Designing an antibody against a Brevibacillus Spo0E family protein

Our target is an aspartyl-phosphate phosphatase Spo0E family protein from Brevibacillus.

Target sequence: MLNGLQILDLLRETENKMLHLHKAIDRVSNEPDFRESVSVLTEVVRDYQMQLDKMKHALRNVEITNQHQQHGNQEHQNTQH

Starting antibody Fv, with VH and VL each numbered sequentially: VH: EVQLVESGGGLVQPGGSLRLSCVASGFDISDDELNWVRQAPGKGLEWLSYIIFERANIYYADSVKGRFTISRDNAKNSMYLQMNSLRAEDTAVYYCVRKALFSLLQGLNDDKLSWGQGTLVTVSS VL: DIVMTQSPLSLPVTPGEPASISCRSSQSVLRKDNNVLDWYLQKPGQSPQLLIYLASLRESGVPDRFSGSGSGTDFTLKISRVEAEDVGVYYCMQSLRGHTFGQGTRLEIK

In silico complex, binder last:
């Protein structure tokens, strides 16, 4: 079972894959035979980006809630992430 | 911190040309969506163009298509708007706007849009 | 282009009272399960700032008195208790096909 930091790392890996896909699409964009493929793949990347944005937003809310609920930690926990 | 600064605005006659610049500091623009938005005096916001990377993901509003060209120079951390065949209705404050697409890879903890302060373009005889 | 229509265009509000702004699109901005609709605030003398994205998600640092709702073609921004700092012009914007702003709603304290 993944914890919040492991899920965040998975999201970073996914974002990195999307970055490389964007770069590949841009590299072939001046190839006439790829015009339709570039359009289709661009929409796929946008769909994934929206899903990533929703997941990042949900994780941000969980991290804030967990910090506010830490009563047993006597330390220093004065920062929010 | 994160800052966008527009320049190149000024007074120009109808039919003339201007080139706007947007220089970023505090972050690398290479992987971001970069946008131009304008606001005419006393009027609302109008989106004009965006660019992701250099060429495949460029889009223009119908009002400026064919007259304006967006480009970027990642080495100078800069974006440009070449405006040709200017008209009186192009008079506006022009904003550079950044949207972080890969915020986790950049170490950013929010998905915040960044706006420049704007540069005024006046098209008048 | 998708046309975005806001109502009202002028919204005087007594401090402490709720406010509600409507945004209607000429065609659906729903893609799969995502409404690609944002809300912006332009405070006097400032650049616009993002409040809400994907119709209902608050941008970081935005107070929870702001909420967004709606789907498809009809969207609402609500402010549960208006404060003096909320004065400005509110815009909805679709990003499904290009980007298109509504006309803006000027919120004023009265």
């Amino acid at each position: 079972m993944l914890n919040g930091l492991q899920i965040l790392d998975l999201l970073r890996e996914t974002e990195n894959k999307m970055l490389h896909l964007h770069k590949a699409i841009d590299r072939v964009s001046n190839e006439p035979d790829f015009r339709e493929s570039v359009s289709v793949l661009t929409e796929v990347v946008r769909d994934y980006q929206m899903q990533l944005d929703k997941m990042k937003h949900a994780l941000r809310n969980v991290e804030i809630t967990n910090q506010h609920q830490q009563h047993g930690n006597q330390e220093h926990q004065n920062t929010q992430h | 911190e994160v800052q966008l600064v527009e320049s190149g605005g000024g007074l120009v006659q109808p039919g003339g040309s201007l080139r706007l610049s947007c220089v970023a500091s505090g972050f690398d623009i290479s992987d971001d969506e970069l946008n131009w938005v304008r606001q005419a005096p006393g009027k609302g916001l109008e989106w004009l163009s965006y660019i992701i990377f250099e060429r495949a993901n460029i889009y223009y509003a119908d009002s400026v298509k064919g007259r304006f060209t967006i480009s970027r120079d990642n080495a100078k951390n800069s974006m440009y708007l070449q405006m040709n065949s200017l008209r009186a209705e192009d008079t506006a404050v022009y904003y550079c706007v950044r949207k972080a697409l890969f915020s986790l890879l950049q170490g950013l903890n929010d998905d915040k849009l960044s706006w420049g302060q704007g540069t005024l373009v006046t098209v008048s005889s | 282009d998708i046309v975005m229509t806001q109502s009202p265009l002028s919204l005087p509000v007594t401090p402490g009272e709720p406010a509600s702004i409507s945004c209607r699109s000429s065609q659906s901005v729903l893609r799969k399960d995502n409404n690609v609709l944002d809300w912006y605030l332009q405070k006097p003398g400032q650049s616009p700032q993002l409040l809400i994205y994907l119709a209902s998600l608050r941008e970081s640092g935005v107070p929870d008195r702001f909420s967004g709702s709606g789907s498809g073609t009809d969207f609402t921004l609500k402010i549960s208790r208006v404060e003096a700092e909320d004065v400005g012009v509110y815009y909805c914007m679709q990003s499904l096909r290009g980007h298109t702003f509504g006309q803006g709603t000027r919120l004023e304290i009265k």

All the structures and binding changes here come from computer prediction, with nothing measured at the bench.

We begin with N to G at position 34 of VL, in CDR-L1. The asparagine rests against target M50 and hydrogen-bonds to target K54. As a predicted binder, this candidate is level with the starting design, our reference. Glycine only grazes those residues, so the asparagine's hydrogen bond seems dispensable.

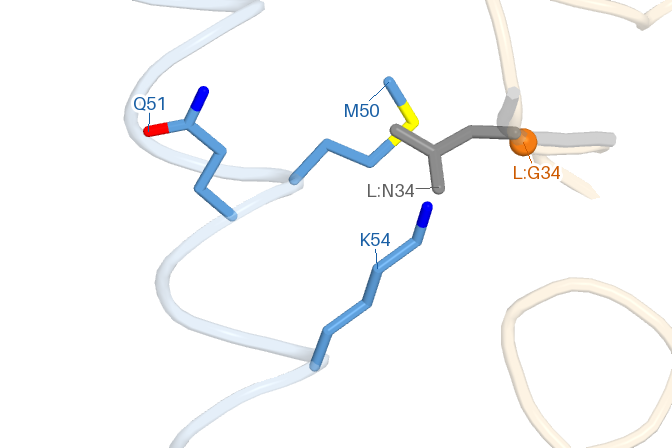
N to G at VL position 34 near target M50, Q51 and K54, with the old side chain gray, the new orange and the target blue. Throughout, dashed lines are the polar contacts of just the one model drawn; the text follows the consensus of the predictions, so the two can differ.

Next comes D to E at position 111 of VH, in CDR-H3. The aspartate forms salt bridges with target K56 and R60, but lies near the like-charged target D53. Predicted binding is about the same. Glutamate finds no lasting contact, while VH K112 pairs with target D53, perhaps offsetting the lost bridges.

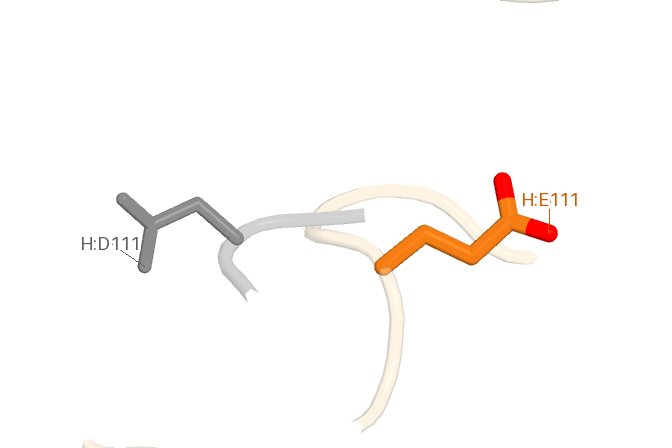
D to E at VH position 111, with the old binder overlaid on the new pose and no target residue near enough to draw.

In the same loop, take F to L at position 102 of VH. The ring lies against target E15, M18, L19 and H22. The candidate is neither a better nor a poorer predicted binder. Leucine keeps only E15 and L19, suggesting that a smaller hydrophobic group suffices in this background.

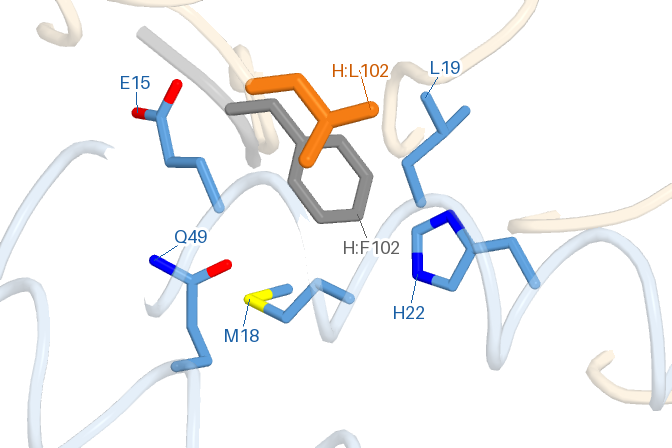
F to L at VH position 102, with target E15, M18, L19, H22 and Q49.

Now we try F to Y at position 102 of VH, starting from the same ring on the same helical patch. We get a comparable predicted binder. Tyrosine retains target E15, M18 and L19 and hydrogen-bonds to H22. The site apparently accommodates a hydroxyl without rewarding it.

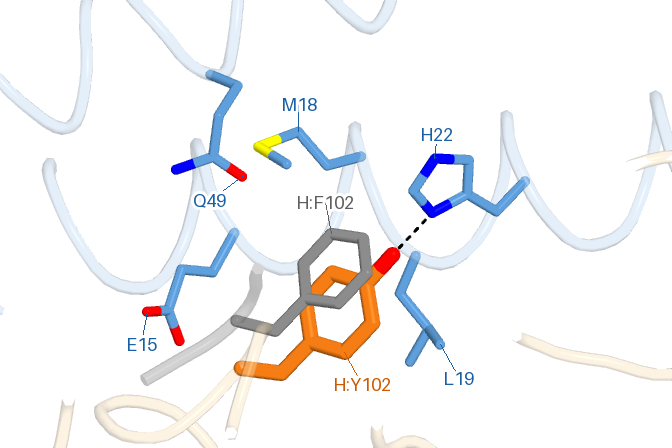
F to Y at VH position 102, beside target E15, M18, L19, H22 and Q49.

Over in CDR-H2, the replacement is F to G at position 53 of VH. This phenylalanine covers target L19, H22, K23 and D26. Predicted binding holds steady. Glycine merely brushes D26, so the ring, as it sits here, may contribute less than its contacts suggest.

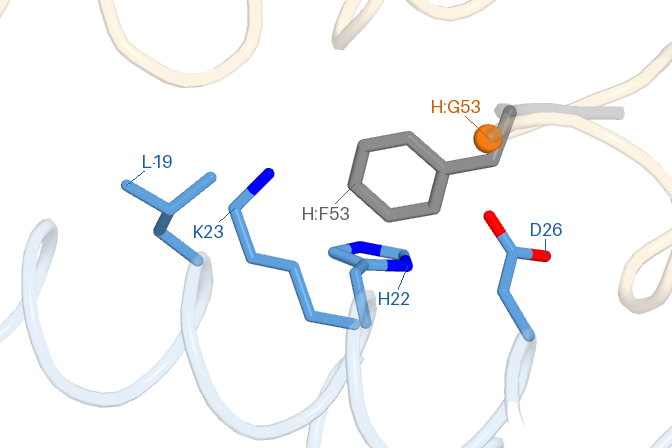
F to G at VH position 53, with target L19, H22, K23 and D26.

Consider N to Q at position 109 of VH, a CDR-H3 residue with no persistent target contact. The result is an equivalent predicted binder. Glutamine also stays unengaged, which probably explains why a longer amide matters so little.

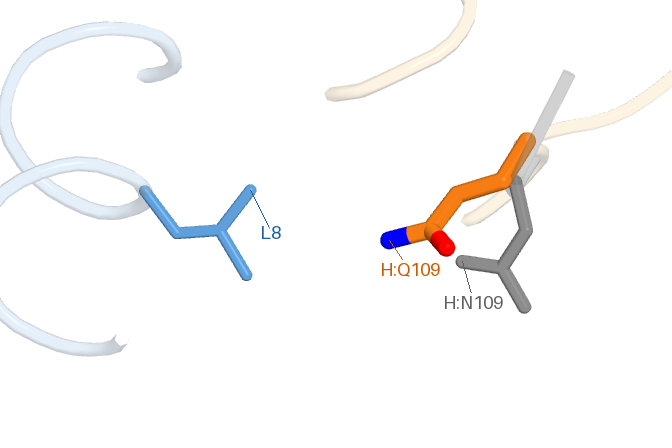
N to Q at VH position 109, shown with target L8.

Back in CDR-L1, we have V to L at position 36 of VL, where valine touches target M50. This is a similar predicted binder to the reference. Leucine meets the same methionine, and either hydrophobic side chain appears to serve.

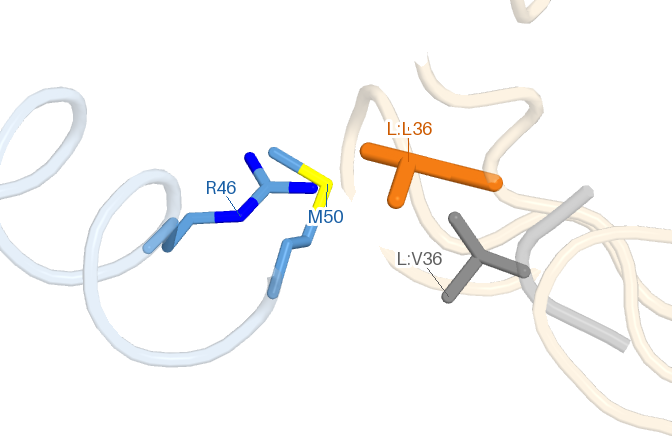
V to L at VL position 36, near target R46 and M50.

In CDR-L2, the candidate carries L to D at position 54 of VL. The leucine leans on target K54. Predicted binding scarcely moves. Aspartate sits against target D53, bringing like charges together. New contacts from VL R31 to target R46 and the E43 backbone might compensate.

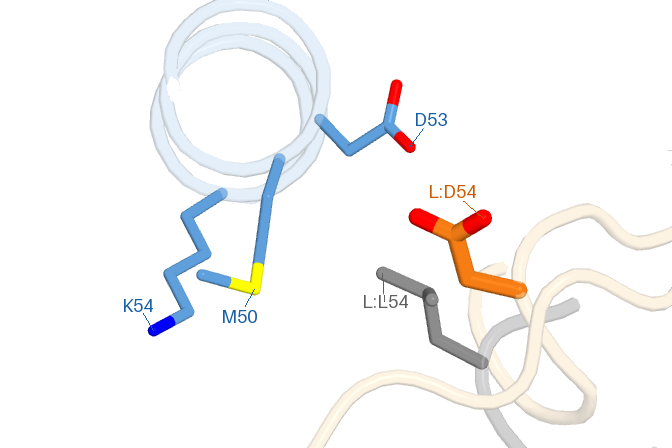
L to D at VL position 54, with target M50, D53 and K54.

We return to CDR-H3 for S to P at position 103 of VH. Serine hydrogen-bonds to target K56 and, through its backbone, to target E15. This candidate is a better predicted binder and becomes the reference. Proline gives up those bonds and rests against K56. Elsewhere, VH K112 gains a salt bridge to target D53 and VL R58 a backbone hydrogen bond to target R60, but both also appeared with glutamate at VH 111, without benefit. The contacts therefore leave the gain unexplained. One possibility is that proline, by restricting the backbone, holds the loop in a suitable shape.

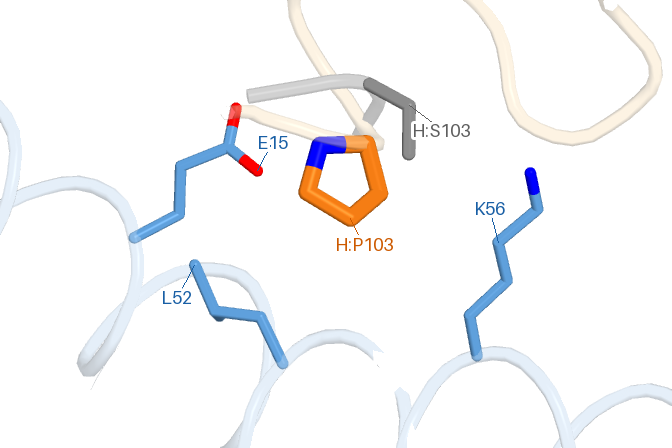
S to P at VH position 103, with target E15, L52 and K56.

With that proline in place, we revisit V to L at position 36 of VL, where valine still touches target M50. The candidate matches the new reference as a predicted binder. Leucine preserves the contact, so the extra bulk seems immaterial in both backgrounds.

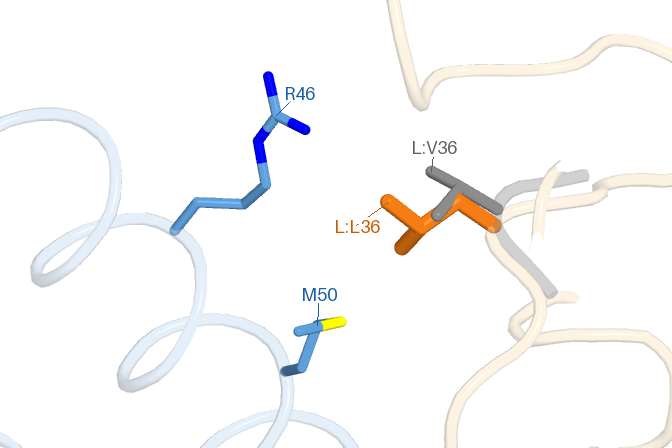
V to L at VL position 36, beside target R46 and M50.

Now take F to Q at position 102 of VH, whose ring still spans target E15, M18, L19 and H22. Here we have a poorer predicted binder. Glutamine reaches only E15 and L19, while VH L104 loses its packing against target E15 and VH L105 its backbone hydrogen bond to it. Leucine covered the same reduced patch without penalty, so polarity is a likelier cause than size, although leucine was tested before the proline arrived.

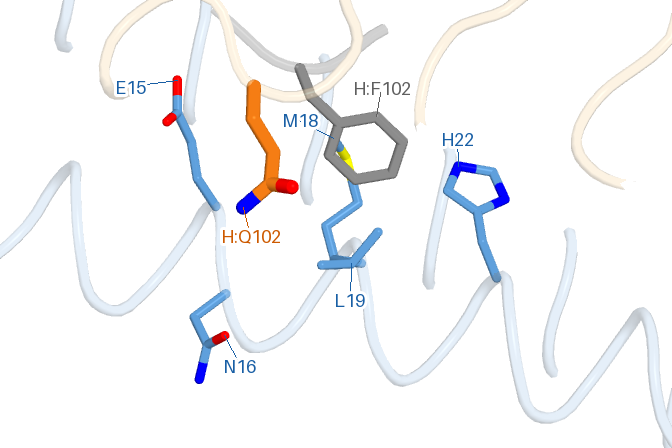
F to Q at VH position 102, with target E15, N16, M18, L19 and H22.

In CDR-L3, we try L to V at position 96 of VL. Its backbone hydrogen-bonds to target R46. Predicted binding is essentially unchanged. Valine keeps that bond, plausibly because a main-chain interaction depends little on the side chain.

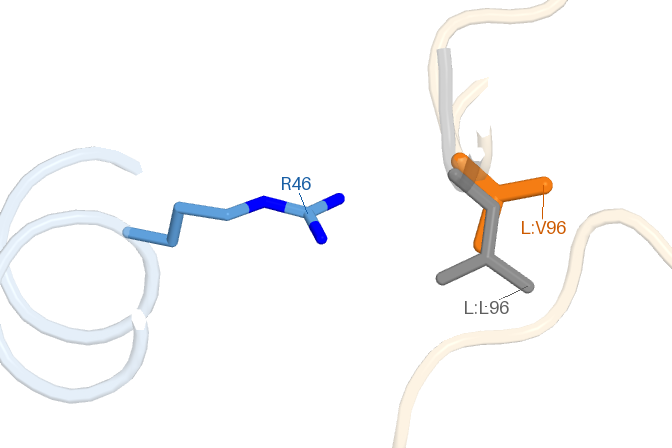
L to V at VL position 96, next to target R46.

Next is F to Y at position 53 of VH. In the current reference, the ring contacts target H22, I25 and D26. The tyrosine version is a better predicted binder and takes over as the reference. It keeps those contacts, extends to target S29 and T42, and hydrogen-bonds to T42. VH L104 and L105 also gain packing. Since removing the ring earlier cost little, the advantage probably comes from the hydroxyl reaching a polar partner, rather than from bulk alone.

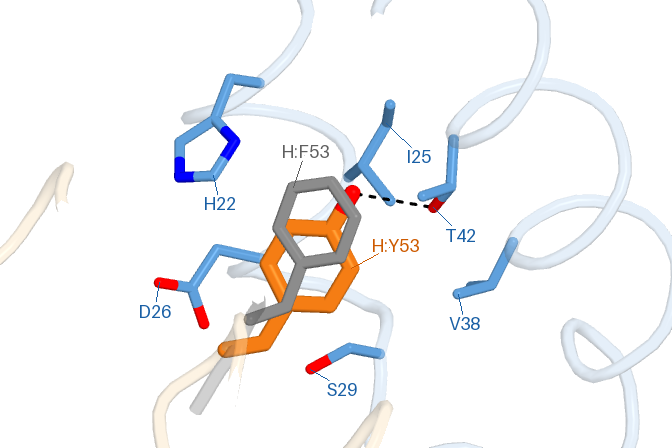
F to Y at VH position 53, with target H22, I25, D26, S29, V38 and T42.

In CDR-L2, consider E to M at position 59 of VL. The glutamate makes only glancing contact with target R60. As a predicted binder, the candidate is on a par with the reference. Methionine has no stable partner, suggesting that this position is peripheral.

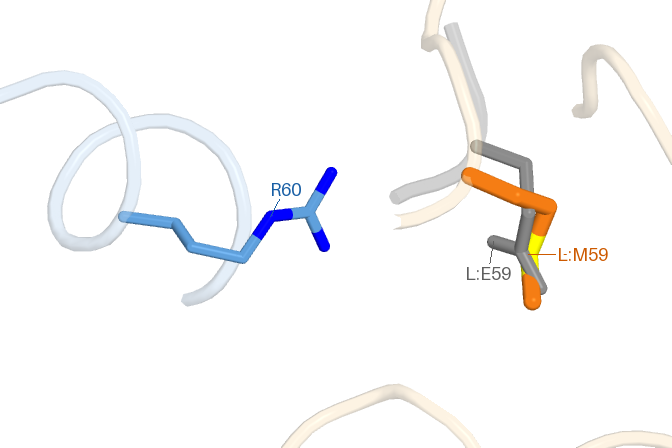
E to M at VL position 59, near target R60.

We turn to L to S at position 104 of VH. Leucine nestles against target L11, R12, E15 and K56, and its backbone hydrogen-bonds to E15. The replacement yields a poorer predicted binder. Serine keeps the backbone bond and adds its own to E15, but the packing disappears and the pose shifts. The hydrogen bond from VH Y53 to target T42 goes too, as does the salt bridge from VH D31 to target K23. Leucine likely anchors the loop against L11 and the nonpolar stretches of the charged side chains, which a small hydroxyl cannot do.

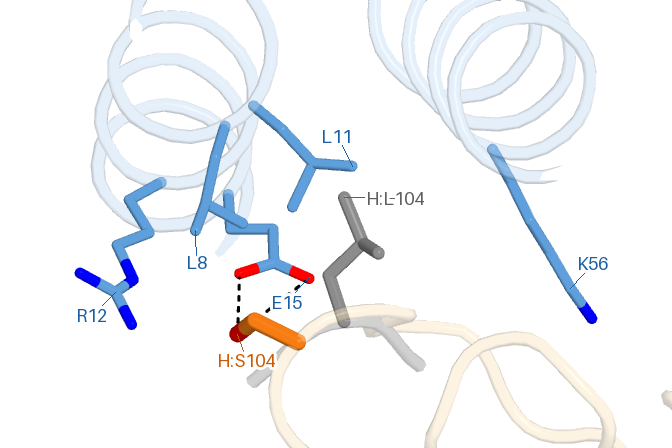
L to S at VH position 104, with target L8, L11, R12, E15 and K56.

The best design thus carries two replacements, S to P at position 103 and F to Y at position 53, both in VH. It is a far better predicted binder than the start, though confidence in its modelled interface is moderate.

Its sequence is: VH: EVQLVESGGGLVQPGGSLRLSCVASGFDISDDELNWVRQAPGKGLEWLSYIIYERANIYYADSVKGRFTISRDNAKNSMYLQMNSLRAEDTAVYYCVRKALFPLLQGLNDDKLSWGQGTLVTVSS VL: DIVMTQSPLSLPVTPGEPASISCRSSQSVLRKDNNVLDWYLQKPGQSPQLLIYLASLRESGVPDRFSGSGSGTDFTLKISRVEAEDVGVYYCMQSLRGHTFGQGTRLEIK

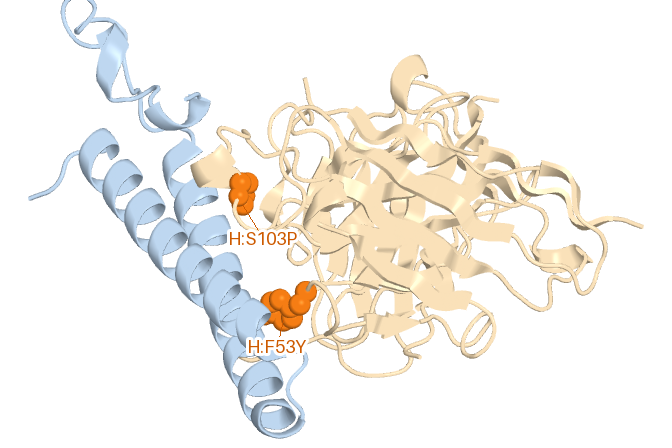
The whole final complex, with the target pale blue, the binder pale orange and the side chains that differ from the start as orange spheres.

So what does this target want? The predictions favor a hydrophobic CDR-H3 along its helical face: leucine at VH 104 against target L11, R12, E15 and K56, and a largely nonpolar side chain such as phenylalanine at VH 102 over target M18, L19 and H22. Between them, they favor proline at VH 103. At VH 53, they favor tyrosine, with its ring by target H22 and I25 and its hydroxyl reaching T42.

Around that core, the model pairs VH D110 with target K56 and R60, VH K112 with target D53, and VL R31 and K32 with target D47, though none of these binder residues was replaced to test its worth. The VL positions tried are tolerant and offer no predicted gain. What the predictions disfavor is giving up the hydrophobic core for polar groups, as with glutamine at VH 102 or serine at VH 104, even when the swap supplies a new hydrogen bond.